The target is a universal stress protein from Halobacteriales, an order of salt-loving archaea; the sequence may be just one domain of it. The site spans parts of two helices, the end of a strand and neighbouring loops. The binder is a nanobody of 118 residues, numbered sequentially rather than by an antibody scheme.

Target sequence: MKLLVGIDRSNRTKAVLETAIERATAMGDEITVAVVETDNGPPTDLLEQEVREFFSERSVDVSIRSLTGHAGSQLVELAEREEFDRVIIDGGRRSPLGKIQLADIAEFVLLNATMTVTLVR

Starting binder: QVQLVESGGGLVQAGGSLRLSCAASRSTISFYSMGWYRQAPGKQRELVADIASTGKTYYADSVKGRFTIARDNAKNTAYLQMNSLKPEDTAVYYCNAFRLLLDDNELWGQGTQVTVSS

The predicted pose of the binder on its target:
């Protein structure tokens, strides 16, 4: 399978990546990580570097993309355009401090995606 | 676990300056990206400035040229120098630390009030 993993800069990001690696290792799936710039967040270039290191430490191959703009629509558009079999994102609650996170966009992705969506708890 | 404590907020006249500090306890900030966010009443929290572990900086357009973020890894502290303050800079300012590869991969401070009077 082709897995698309949507992440941002949050304390949930490690759990999302670990879930994706566990599935891919068990099933022989290909992983693409989309680093999403959400409103009120820093640029994604450092997070991309950290994702590469995360996968390198685990000896797992990864492709990395940067998405900007409307995070939910960009993630769905990429998943459809490149025919991903599954989208994996954080299913956590909205940030209590008012910071918009990718998890706050999960409803948009569920309503608009044409492929399987996995929400990580 | 690492804790972040902000200080340096207060009341200042428009055109004035403040320096915010964010001190970390029980661990070093050297591996973290350190950031400052602010939240005014009724608004969403917004990024003000970020400084990566590499020293690379980022600033929101609204504060470029007026604010400077810095880090002092020896003192385990990040700083936000705020110059030419305007009433629209009035907010609670929060320190943030992020590093994906650490067990404590995102940390927030409690916030410090900055009030800019006209």
């Amino acid at each position: 399978m082709k897995l698309l993993v949507g992440i941002d800069r949050s304390n949930r990001t490690k759990a999302v990546l670990e879930t994706a690696i566990e599935r891919a290792t068990a099933m022989g799936d290909e992983i693409t990580v989309a680093v999403v710039e959400t409103d009120n967040g820093p640029p994604t270039d450092l997070l991309e570097q950290e994702v590469r290191e995360f996968f390198s430490e685990r000896s797992v191959d990864v492709s990395i993309r940067s998405l900007t703009g409307h995070a939910g629509s960009q993630l769905v558009e990429l998943a459809e355009r490149e025919e991903f079999d599954r989208v994996i994102i954080d299913g956590g609650r909205r940030s209590p401090l008012g910071k918009i996170q990718l998890a706050d966009i999960a409803e948009f992705v569920l309503l608009n995606a044409t492929m399987t969506v996995t929400l990580v708890r | 676990q690492v804790q972040l404590v902000e200080s340096g907020g207060g009341l200042v006249q428009a055109g004035g300056s403040l320096r915010l500090s964010c001190a970390a306890s029980r661990s070093t900030i050297s591996f973290y990206s350190m950031g400052w966010y602010r939240q005014a009443p009724g608004k969403q929290r917004e990024l003000v400035a970020d400084i990566a572990s590499t020293g690379k900086t980022y600033y929101a357009d609204s504060v470029k040229g007026r604010f400077t973020i810095a880090r002092d890894n020896a003192k385990n502290t990040a700083y936000l120098q705020m110059n030419s303050l305007k009433p629209e800079d009035t907010a609670v300012y929060y320190c943030n630390a992020f590093r994906l590869l650490l067990d404590d991969n995102e940390l927030w401070g409690q916030g410090t009030q900055v009030t800019v009077s006209s």

All structures and outcomes here are computed, and none is measured. Each step substitutes binder residues in the best design so far and is compared with that design.

Q: Binder Ser33 grazes target Arg9 and Leu46, Phe98 rests on target Arg9, Ser10 and Leu47, and Leu102 makes a backbone hydrogen bond to target Lys14. Rate serine 33 to lysine, phenylalanine 98 to tyrosine and leucine 102 to tyrosine together: do they help, hurt or leave predicted binding unchanged?

A: They hurt the prediction badly. No reliable complex emerges, so there are no new contacts to examine, and no single substitution can be blamed.

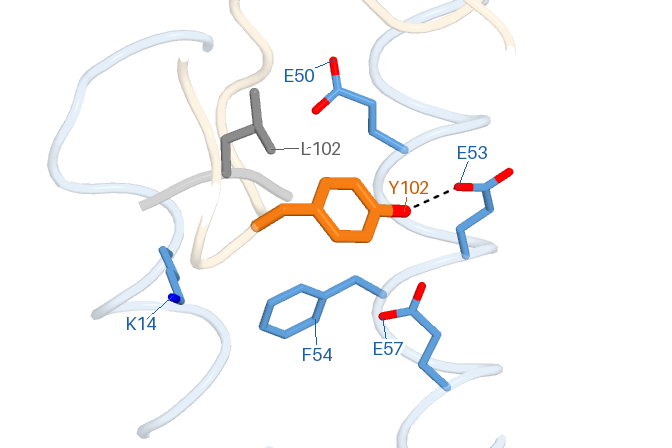
Leucine 102 to tyrosine near target Lys14, Glu50 and Phe54, with the old side chain gray, the new one orange and target residues blue. Each close-up shows one of several predicted models, with close polar atoms joined by dashes; the text follows the consensus of the predictions, so the two can differ.

Q: Binder Arg99, in CDR3, forms salt bridges with target Glu50 and Glu53. If arginine 99 to serine were the only difference, would predicted binding remain the same?

A: No, it is predicted to increase, and Ser99 is carried forward. Serine has no steady contact, but binder Ser33 now hydrogen-bonds to target Glu50 and binder Phe98 packs against it, while some contacts elsewhere go. Removing the long arginine may let its neighbours reach that glutamate.

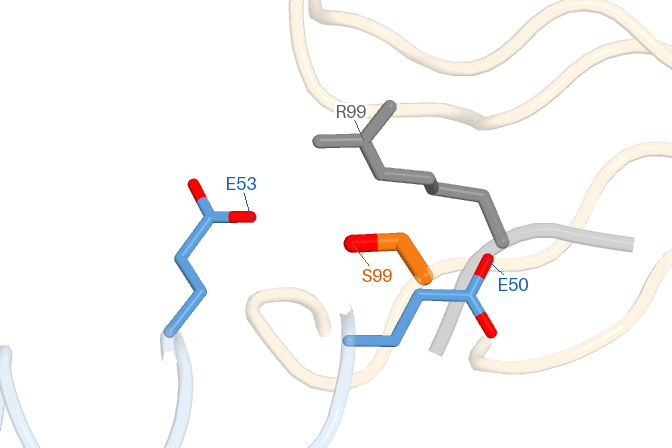
Arginine 99 to serine, with target Glu50 and Glu53.

Q: Binder Asn105, in CDR3, lies against target Asn11 and Lys14. Is asparagine 105 to leucine tolerated without loss of predicted affinity?

A: No, predicted affinity drops. Leucine touches the same residues, but binder Leu102 loses its backbone hydrogen bond to target Lys14. A greasy side chain probably suits this polar patch poorly.

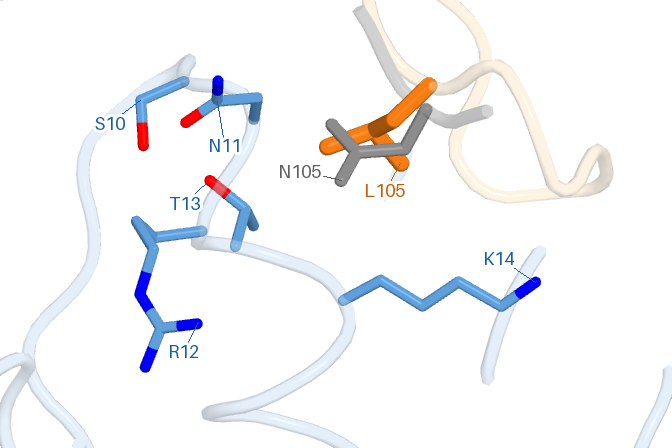
Asparagine 105 to leucine, with target Ser10 through Lys14.

Q: Binder Tyr58, in CDR2, packs against target Pro43. Is my colleague right that changing tyrosine 58 to proline weakens predicted binding?

A: No, predicted binding is comparable, and Tyr58 stays. Proline touches target Pro43 and Leu46, suggesting that the aromatic ring is dispensable.

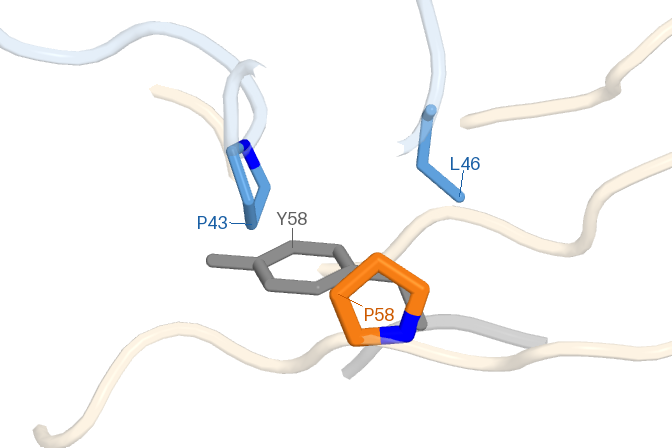
Tyrosine 58 to proline, with target Pro43 and Leu46.

Q: Binder Leu101, in CDR3, rests on target Glu57. Could you say whether, after leucine 101 to isoleucine, the binder is predicted to attach better?

A: No, the prediction is about as before, and Leu101 stays. Isoleucine keeps that contact and adds a backbone hydrogen bond to target Lys14. Exchanging similar hydrocarbons beside an acid seems to matter little.

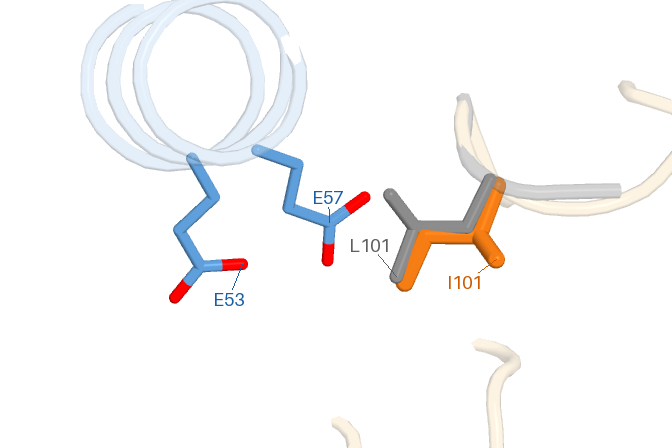
Leucine 101 to isoleucine, with target Glu53 and Glu57.

Q: Binder Ser33 hydrogen-bonds to target Glu50, while Leu102 holds target Lys14 by a backbone hydrogen bond and Asp103 by a salt bridge. Are serine 33 to valine, leucine 102 to aspartate and aspartate 103 to proline together likely to strengthen predicted binding?

A: No, they are predicted to weaken it. Asp102 keeps the backbone bond, but Val33 merely packs against target Glu50 and Pro103 only brushes target Lys14. Either lost polar interaction could contribute.

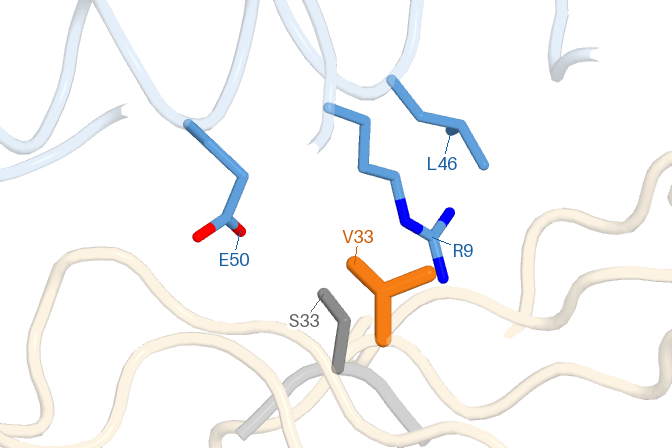
Serine 33 to valine, with target Arg9, Leu46 and Glu50.

Q: Binder Ser33 bonds to target Glu50, Ser53 has no steady partner, and Lys56 grazes target Asp45 and Gln49. How would you rate serine 33 to valine, serine 53 to aspartate and lysine 56 to arginine for predicted binding?

A: They hurt the prediction severely, leaving no trustworthy pose. Added negative charge near an acidic helix may be unwelcome, but the substitutions cannot be separated.

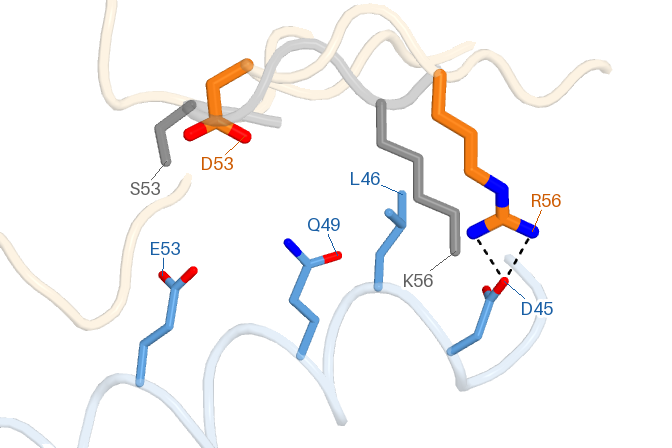
Lysine 56 to arginine and serine 53 to aspartate, with target Asp45, Leu46, Gln49 and Glu53.

Q: Binder Ser33, in CDR1, still bonds to target Glu50. With serine 33 to tyrosine alone, would predicted binding stay the same?

A: No, it is predicted to decrease. Tyrosine packs against target Leu46 and Glu50 without the hydrogen bond, and binder Asp50 loses touch with target Leu46. The ring may crowd a spot better suited to something small.

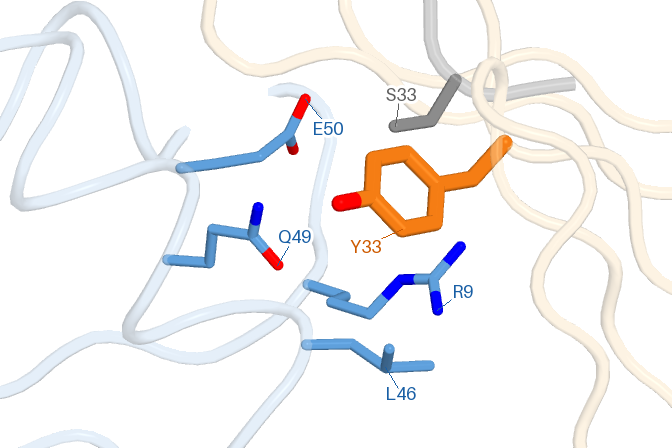
Serine 33 to tyrosine, with target Arg9, Leu46, Gln49 and Glu50.

Q: Binder Ser33 bonds to target Glu50, Leu101 touches target Glu57, and Glu106 lies on target Ser10 and Asn11, hydrogen-bonding to the latter's backbone. Does predicted affinity survive serine 33 to threonine, leucine 101 to alanine and glutamate 106 to isoleucine?

A: No, some predicted affinity is lost. Thr33 and Ala101 barely reach the target, and Ile106 keeps the packing without the hydrogen bond. The loss may be shared among them.

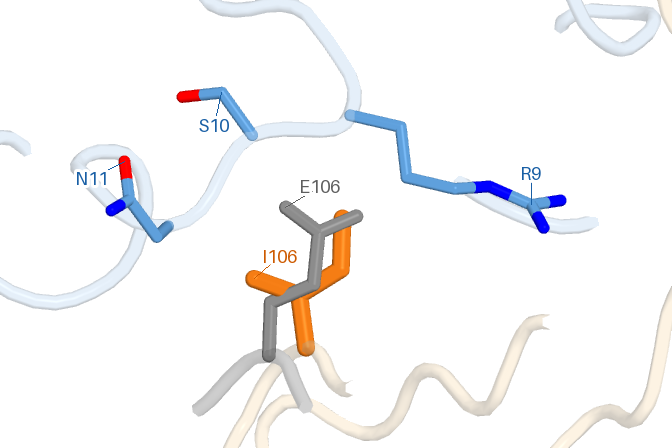
Glutamate 106 to isoleucine, with target Arg9, Ser10 and Asn11.

Q: Binder Ser33 bonds to target Glu50, Ser53 has no steady contact, and Leu100 nestles among target Thr13, Lys14, Leu17, Glu50, Val51 and Phe54. My colleague expects poorer binding from serine 33 to tyrosine, serine 53 to asparagine and leucine 100 to asparagine. Do the predictions agree?

A: Yes, predicted binding is far poorer, with no dependable pose. Tyr33 alone costs less, so the other substitutions probably add to the damage. A polar amide in a largely hydrophobic pocket makes Asn100 the likelier suspect.

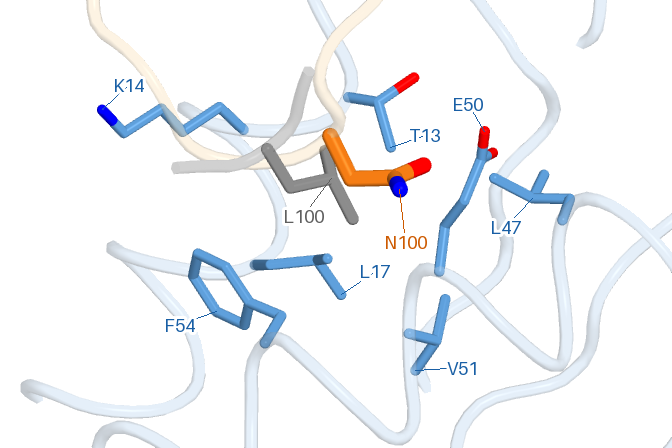
Leucine 100 to asparagine, laid onto the earlier design's pose, with target Thr13, Leu17, Val51 and Phe54.

Q: Binder Asn96 grazes target Arg9, Leu100 fills the pocket between the helices, and Leu101 touches target Glu57. After asparagine 96 to arginine, leucine 100 to isoleucine and leucine 101 to serine, is the binder predicted to attach better?

A: No, it is predicted to attach less well. Ser101 hydrogen-bonds to target Glu57, and Arg96 bonds to the backbone of target Arg9 but brings like charges together. Ile100 misses target Lys14 and Leu17. Repulsion and a looser fit are both plausible causes.

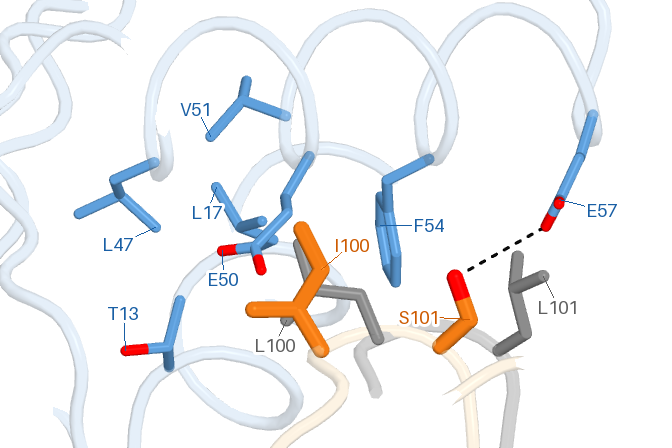
Leucine 100 to isoleucine and leucine 101 to serine, with target Leu17, Val51, Phe54 and Glu57.

Q: Binder Lys56 skims target Asp45 and Gln49, Phe98 packs against target Arg9, Ser10, Thr13, Leu47 and Glu50, and Leu101 meets target Glu57. Are lysine 56 to histidine, phenylalanine 98 to isoleucine and leucine 101 to lysine likely to strengthen modelled binding?

A: No, they are predicted to weaken it greatly, and no convincing complex forms. Losing the broad ring of Phe98 is a reasonable explanation, though it is not tested alone.

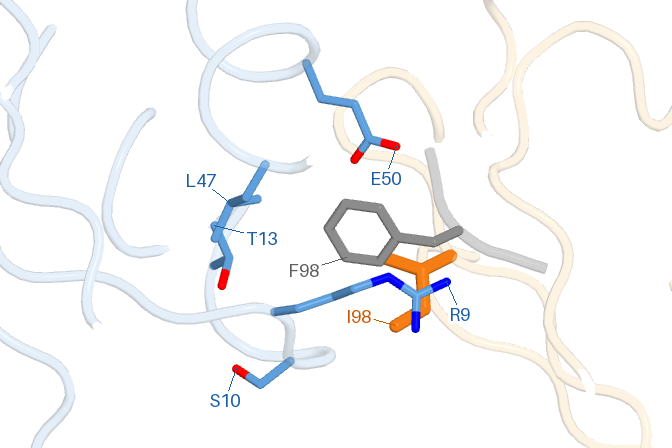
Phenylalanine 98 to isoleucine, with target Arg9, Ser10, Thr13, Leu47 and Glu50.

Q: Binder Tyr58 rests on target Pro43. Rate tyrosine 58 to lysine for predicted binding: helps, hurts or neutral?

A: It helps the prediction, and Lys58 joins Ser99 in the best design so far. Lysine keeps the packing, forms a salt bridge with target Glu37 and hydrogen-bonds to the backbone of target Gly41. Its long, charged side chain apparently finds partners that tyrosine and proline miss. Meanwhile, binder Ser99 takes over the bond to target Glu50 from Ser33.

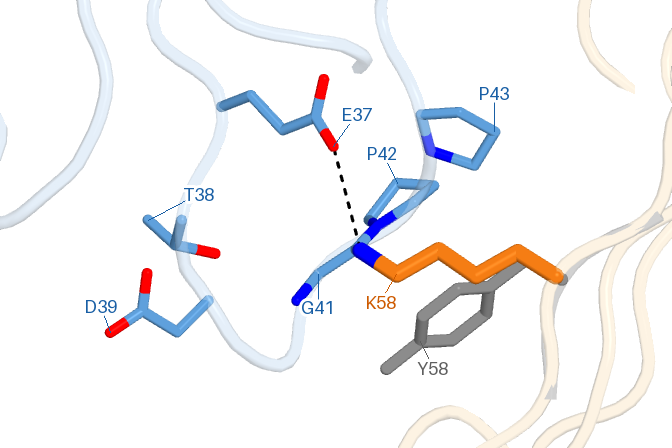
Tyrosine 58 to lysine, with the old binder laid onto the new pose, beside target Glu37, Gly41 and Pro43.

Q: Binder Asp50, in CDR2, forms a salt bridge with target Arg9 and touches target Pro43. If only aspartate 50 to phenylalanine differed, would predicted binding hold steady?

A: No, it is predicted to fall. The ring packs against target Arg9, Pro42, Pro43 and Leu46, but the salt bridge goes, as does the one between binder Lys58 and target Glu37. Extra packing seems a poor exchange for those charge pairs.

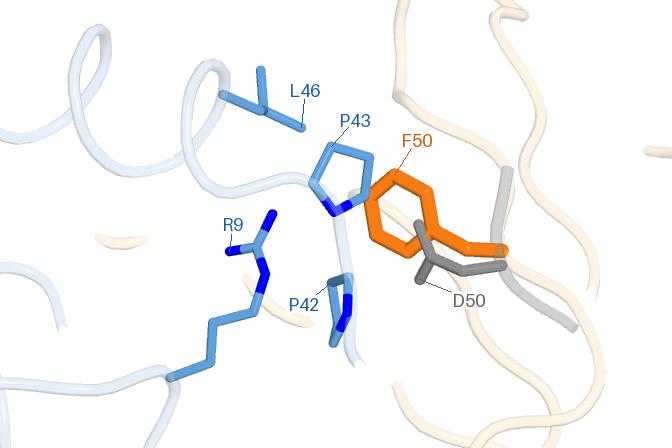
Aspartate 50 to phenylalanine, with target Arg9, Pro42, Pro43 and Leu46.

Q: Binder Ala52 grazes target Leu46, Thr54 has no steady contact, and Leu101 now lies against target Glu50, Glu53 and Phe54. Are alanine 52 to glycine, threonine 54 to asparagine and leucine 101 to lysine tolerated without loss of predicted affinity?

A: Yes, predicted affinity even improves, and all three are carried forward. Gly52 still grazes target Leu46, Asn54 packs against it, and Lys101 forms a salt bridge with target Glu53. Positive charge plausibly suits this acidic face, but credit belongs to the set, especially as Lys101 also appears in an earlier, much poorer combination.

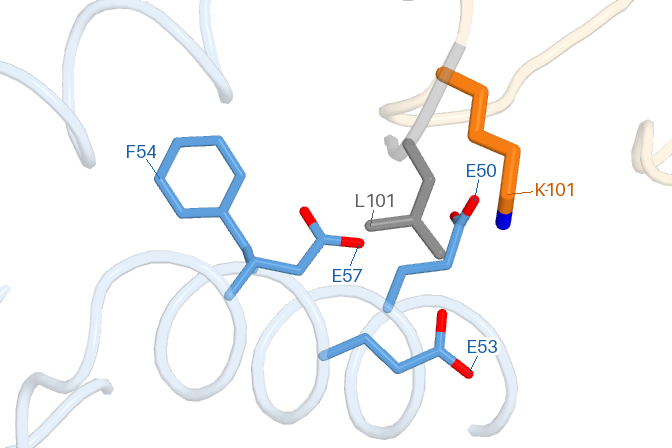
Leucine 101 to lysine, with target Glu50, Glu53, Phe54 and Glu57.

Q: Binder Asn105 touches target Asn11 and Lys14, and now hydrogen-bonds to the backbone of target Thr13 and Lys14. Is my colleague right that asparagine 105 to leucine lowers predicted binding in this background?

A: Yes, the prediction supports your colleague. Leucine keeps the packing, but its side chain cannot hydrogen-bond. CDR3 again loses a backbone bond to target Lys14, this time from Leu100, suggesting that asparagine helps position the loop.

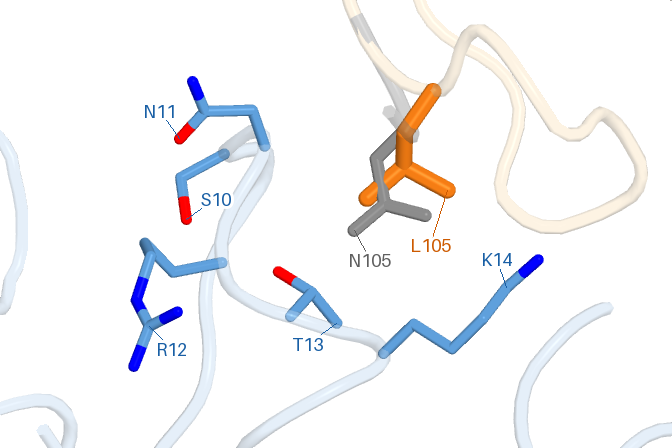
Asparagine 105 to leucine, beside target Asn11, Thr13 and Lys14.

Q: Binder Asp50 pairs with target Arg9, Leu100 sits against target Thr13, Leu47, Glu50, Val51 and Phe54, and Lys101 pairs with target Glu53. Could you say whether aspartate 50 to glutamine, leucine 100 to isoleucine and lysine 101 to glycine improve predicted attachment?

A: No, predicted attachment is much poorer, and the binder adopts a different pose. Gln50 bonds to target Asp45, Leu46 and Gln49, Ile100 stays in the pocket, and Gly101 only skims target Lys14. Losing both salt bridges may free the binder to shift.

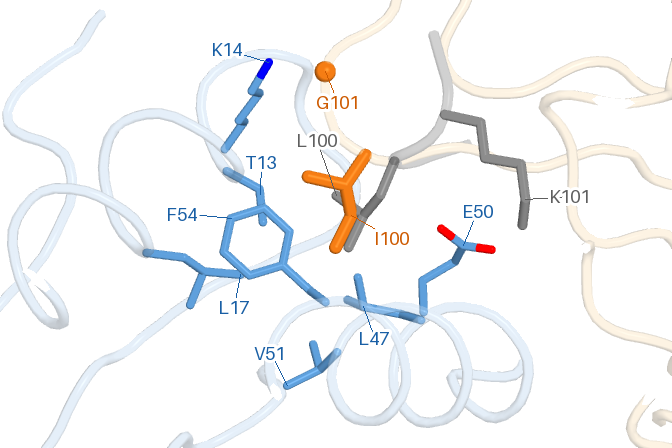
Leucine 100 to isoleucine and lysine 101 to glycine, with target Thr13, Lys14, Val51 and Phe54.

Q: Binder Leu100 occupies that pocket and makes backbone hydrogen bonds to target Lys14 and Glu50. Is leucine 100 to aspartate likely to strengthen predicted binding?

A: No, it is predicted to weaken it drastically, and no credible pose remains. Burying a negative charge among hydrophobic residues, next to target Glu50, is probably very costly.

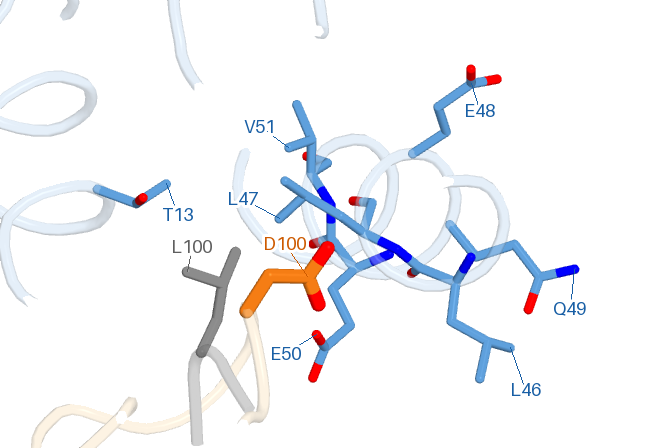
Leucine 100 to aspartate, laid onto the earlier design's pose, with target Thr13, Leu47, Glu50 and Val51.

Q: Binder Gly52, in CDR2, makes only glancing contact with target Leu46. Rate glycine 52 to threonine for predicted binding: helps, hurts or neutral?

A: It hurts the prediction greatly. Threonine packs against target Leu46, which does not explain the loss. A branched side chain may strain a loop that accommodates glycine or alanine.

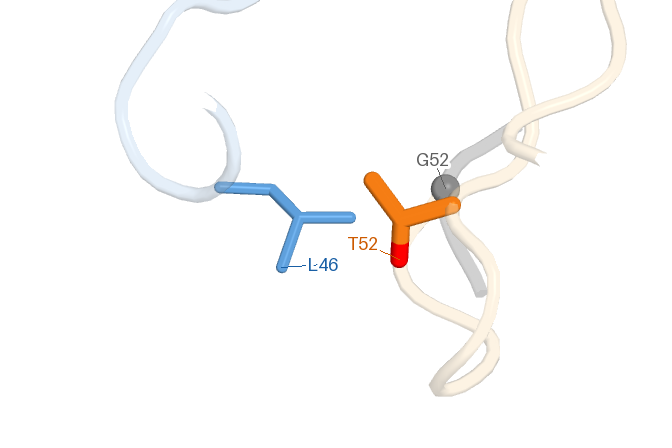
Glycine 52 to threonine, with target Leu46.

The best design overall carries alanine 52 to glycine, threonine 54 to asparagine, tyrosine 58 to lysine, arginine 99 to serine and leucine 101 to lysine. It is predicted to bind far better than the starting design, with a confidently modelled interface.

Final binder: QVQLVESGGGLVQAGGSLRLSCAASRSTISFYSMGWYRQAPGKQRELVADIGSNGKTKYADSVKGRFTIARDNAKNTAYLQMNSLKPEDTAVYYCNAFSLKLDDNELWGQGTQVTVSS

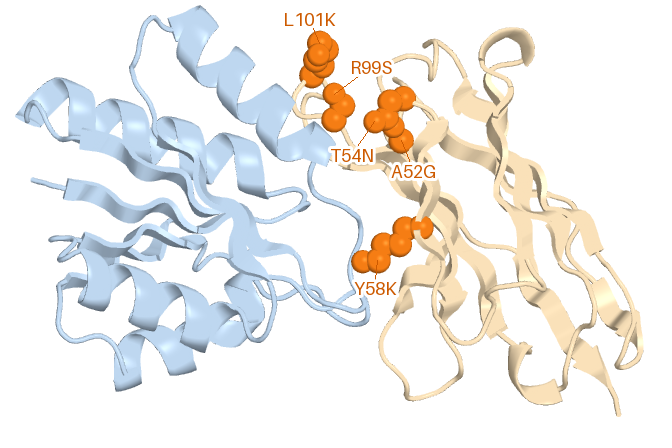
The whole final complex, with the target pale blue, the binder pale orange and side chains that differ from the start as orange spheres.

For this target, the predictions favor a hydrophobic core ringed by matched charges. Binder Leu100 fills the pocket at target Thr13, Leu47, Val51 and Phe54, with Phe98 alongside on target Arg9, Ser10 and Leu47. Around them, the binder does best with an acid at position 50 for target Arg9 and a lysine at 58 for target Glu37. Binder Lys56 and Lys101 pair with target Asp45 and Glu53, though neither is tested alone. Framework residues, including Gln39, Gln44 and Arg45, cover the target loop from Leu97 to Ile100.

The predictions also favor small side chains at binder positions 33, 52 and 99, and a hydrogen-bonding asparagine at 105. They disfavor a negative charge at 100 and probably any polar group there, a large ring at 33, threonine at 52, and trading the polar residues at 50 or 105 for hydrophobic packing.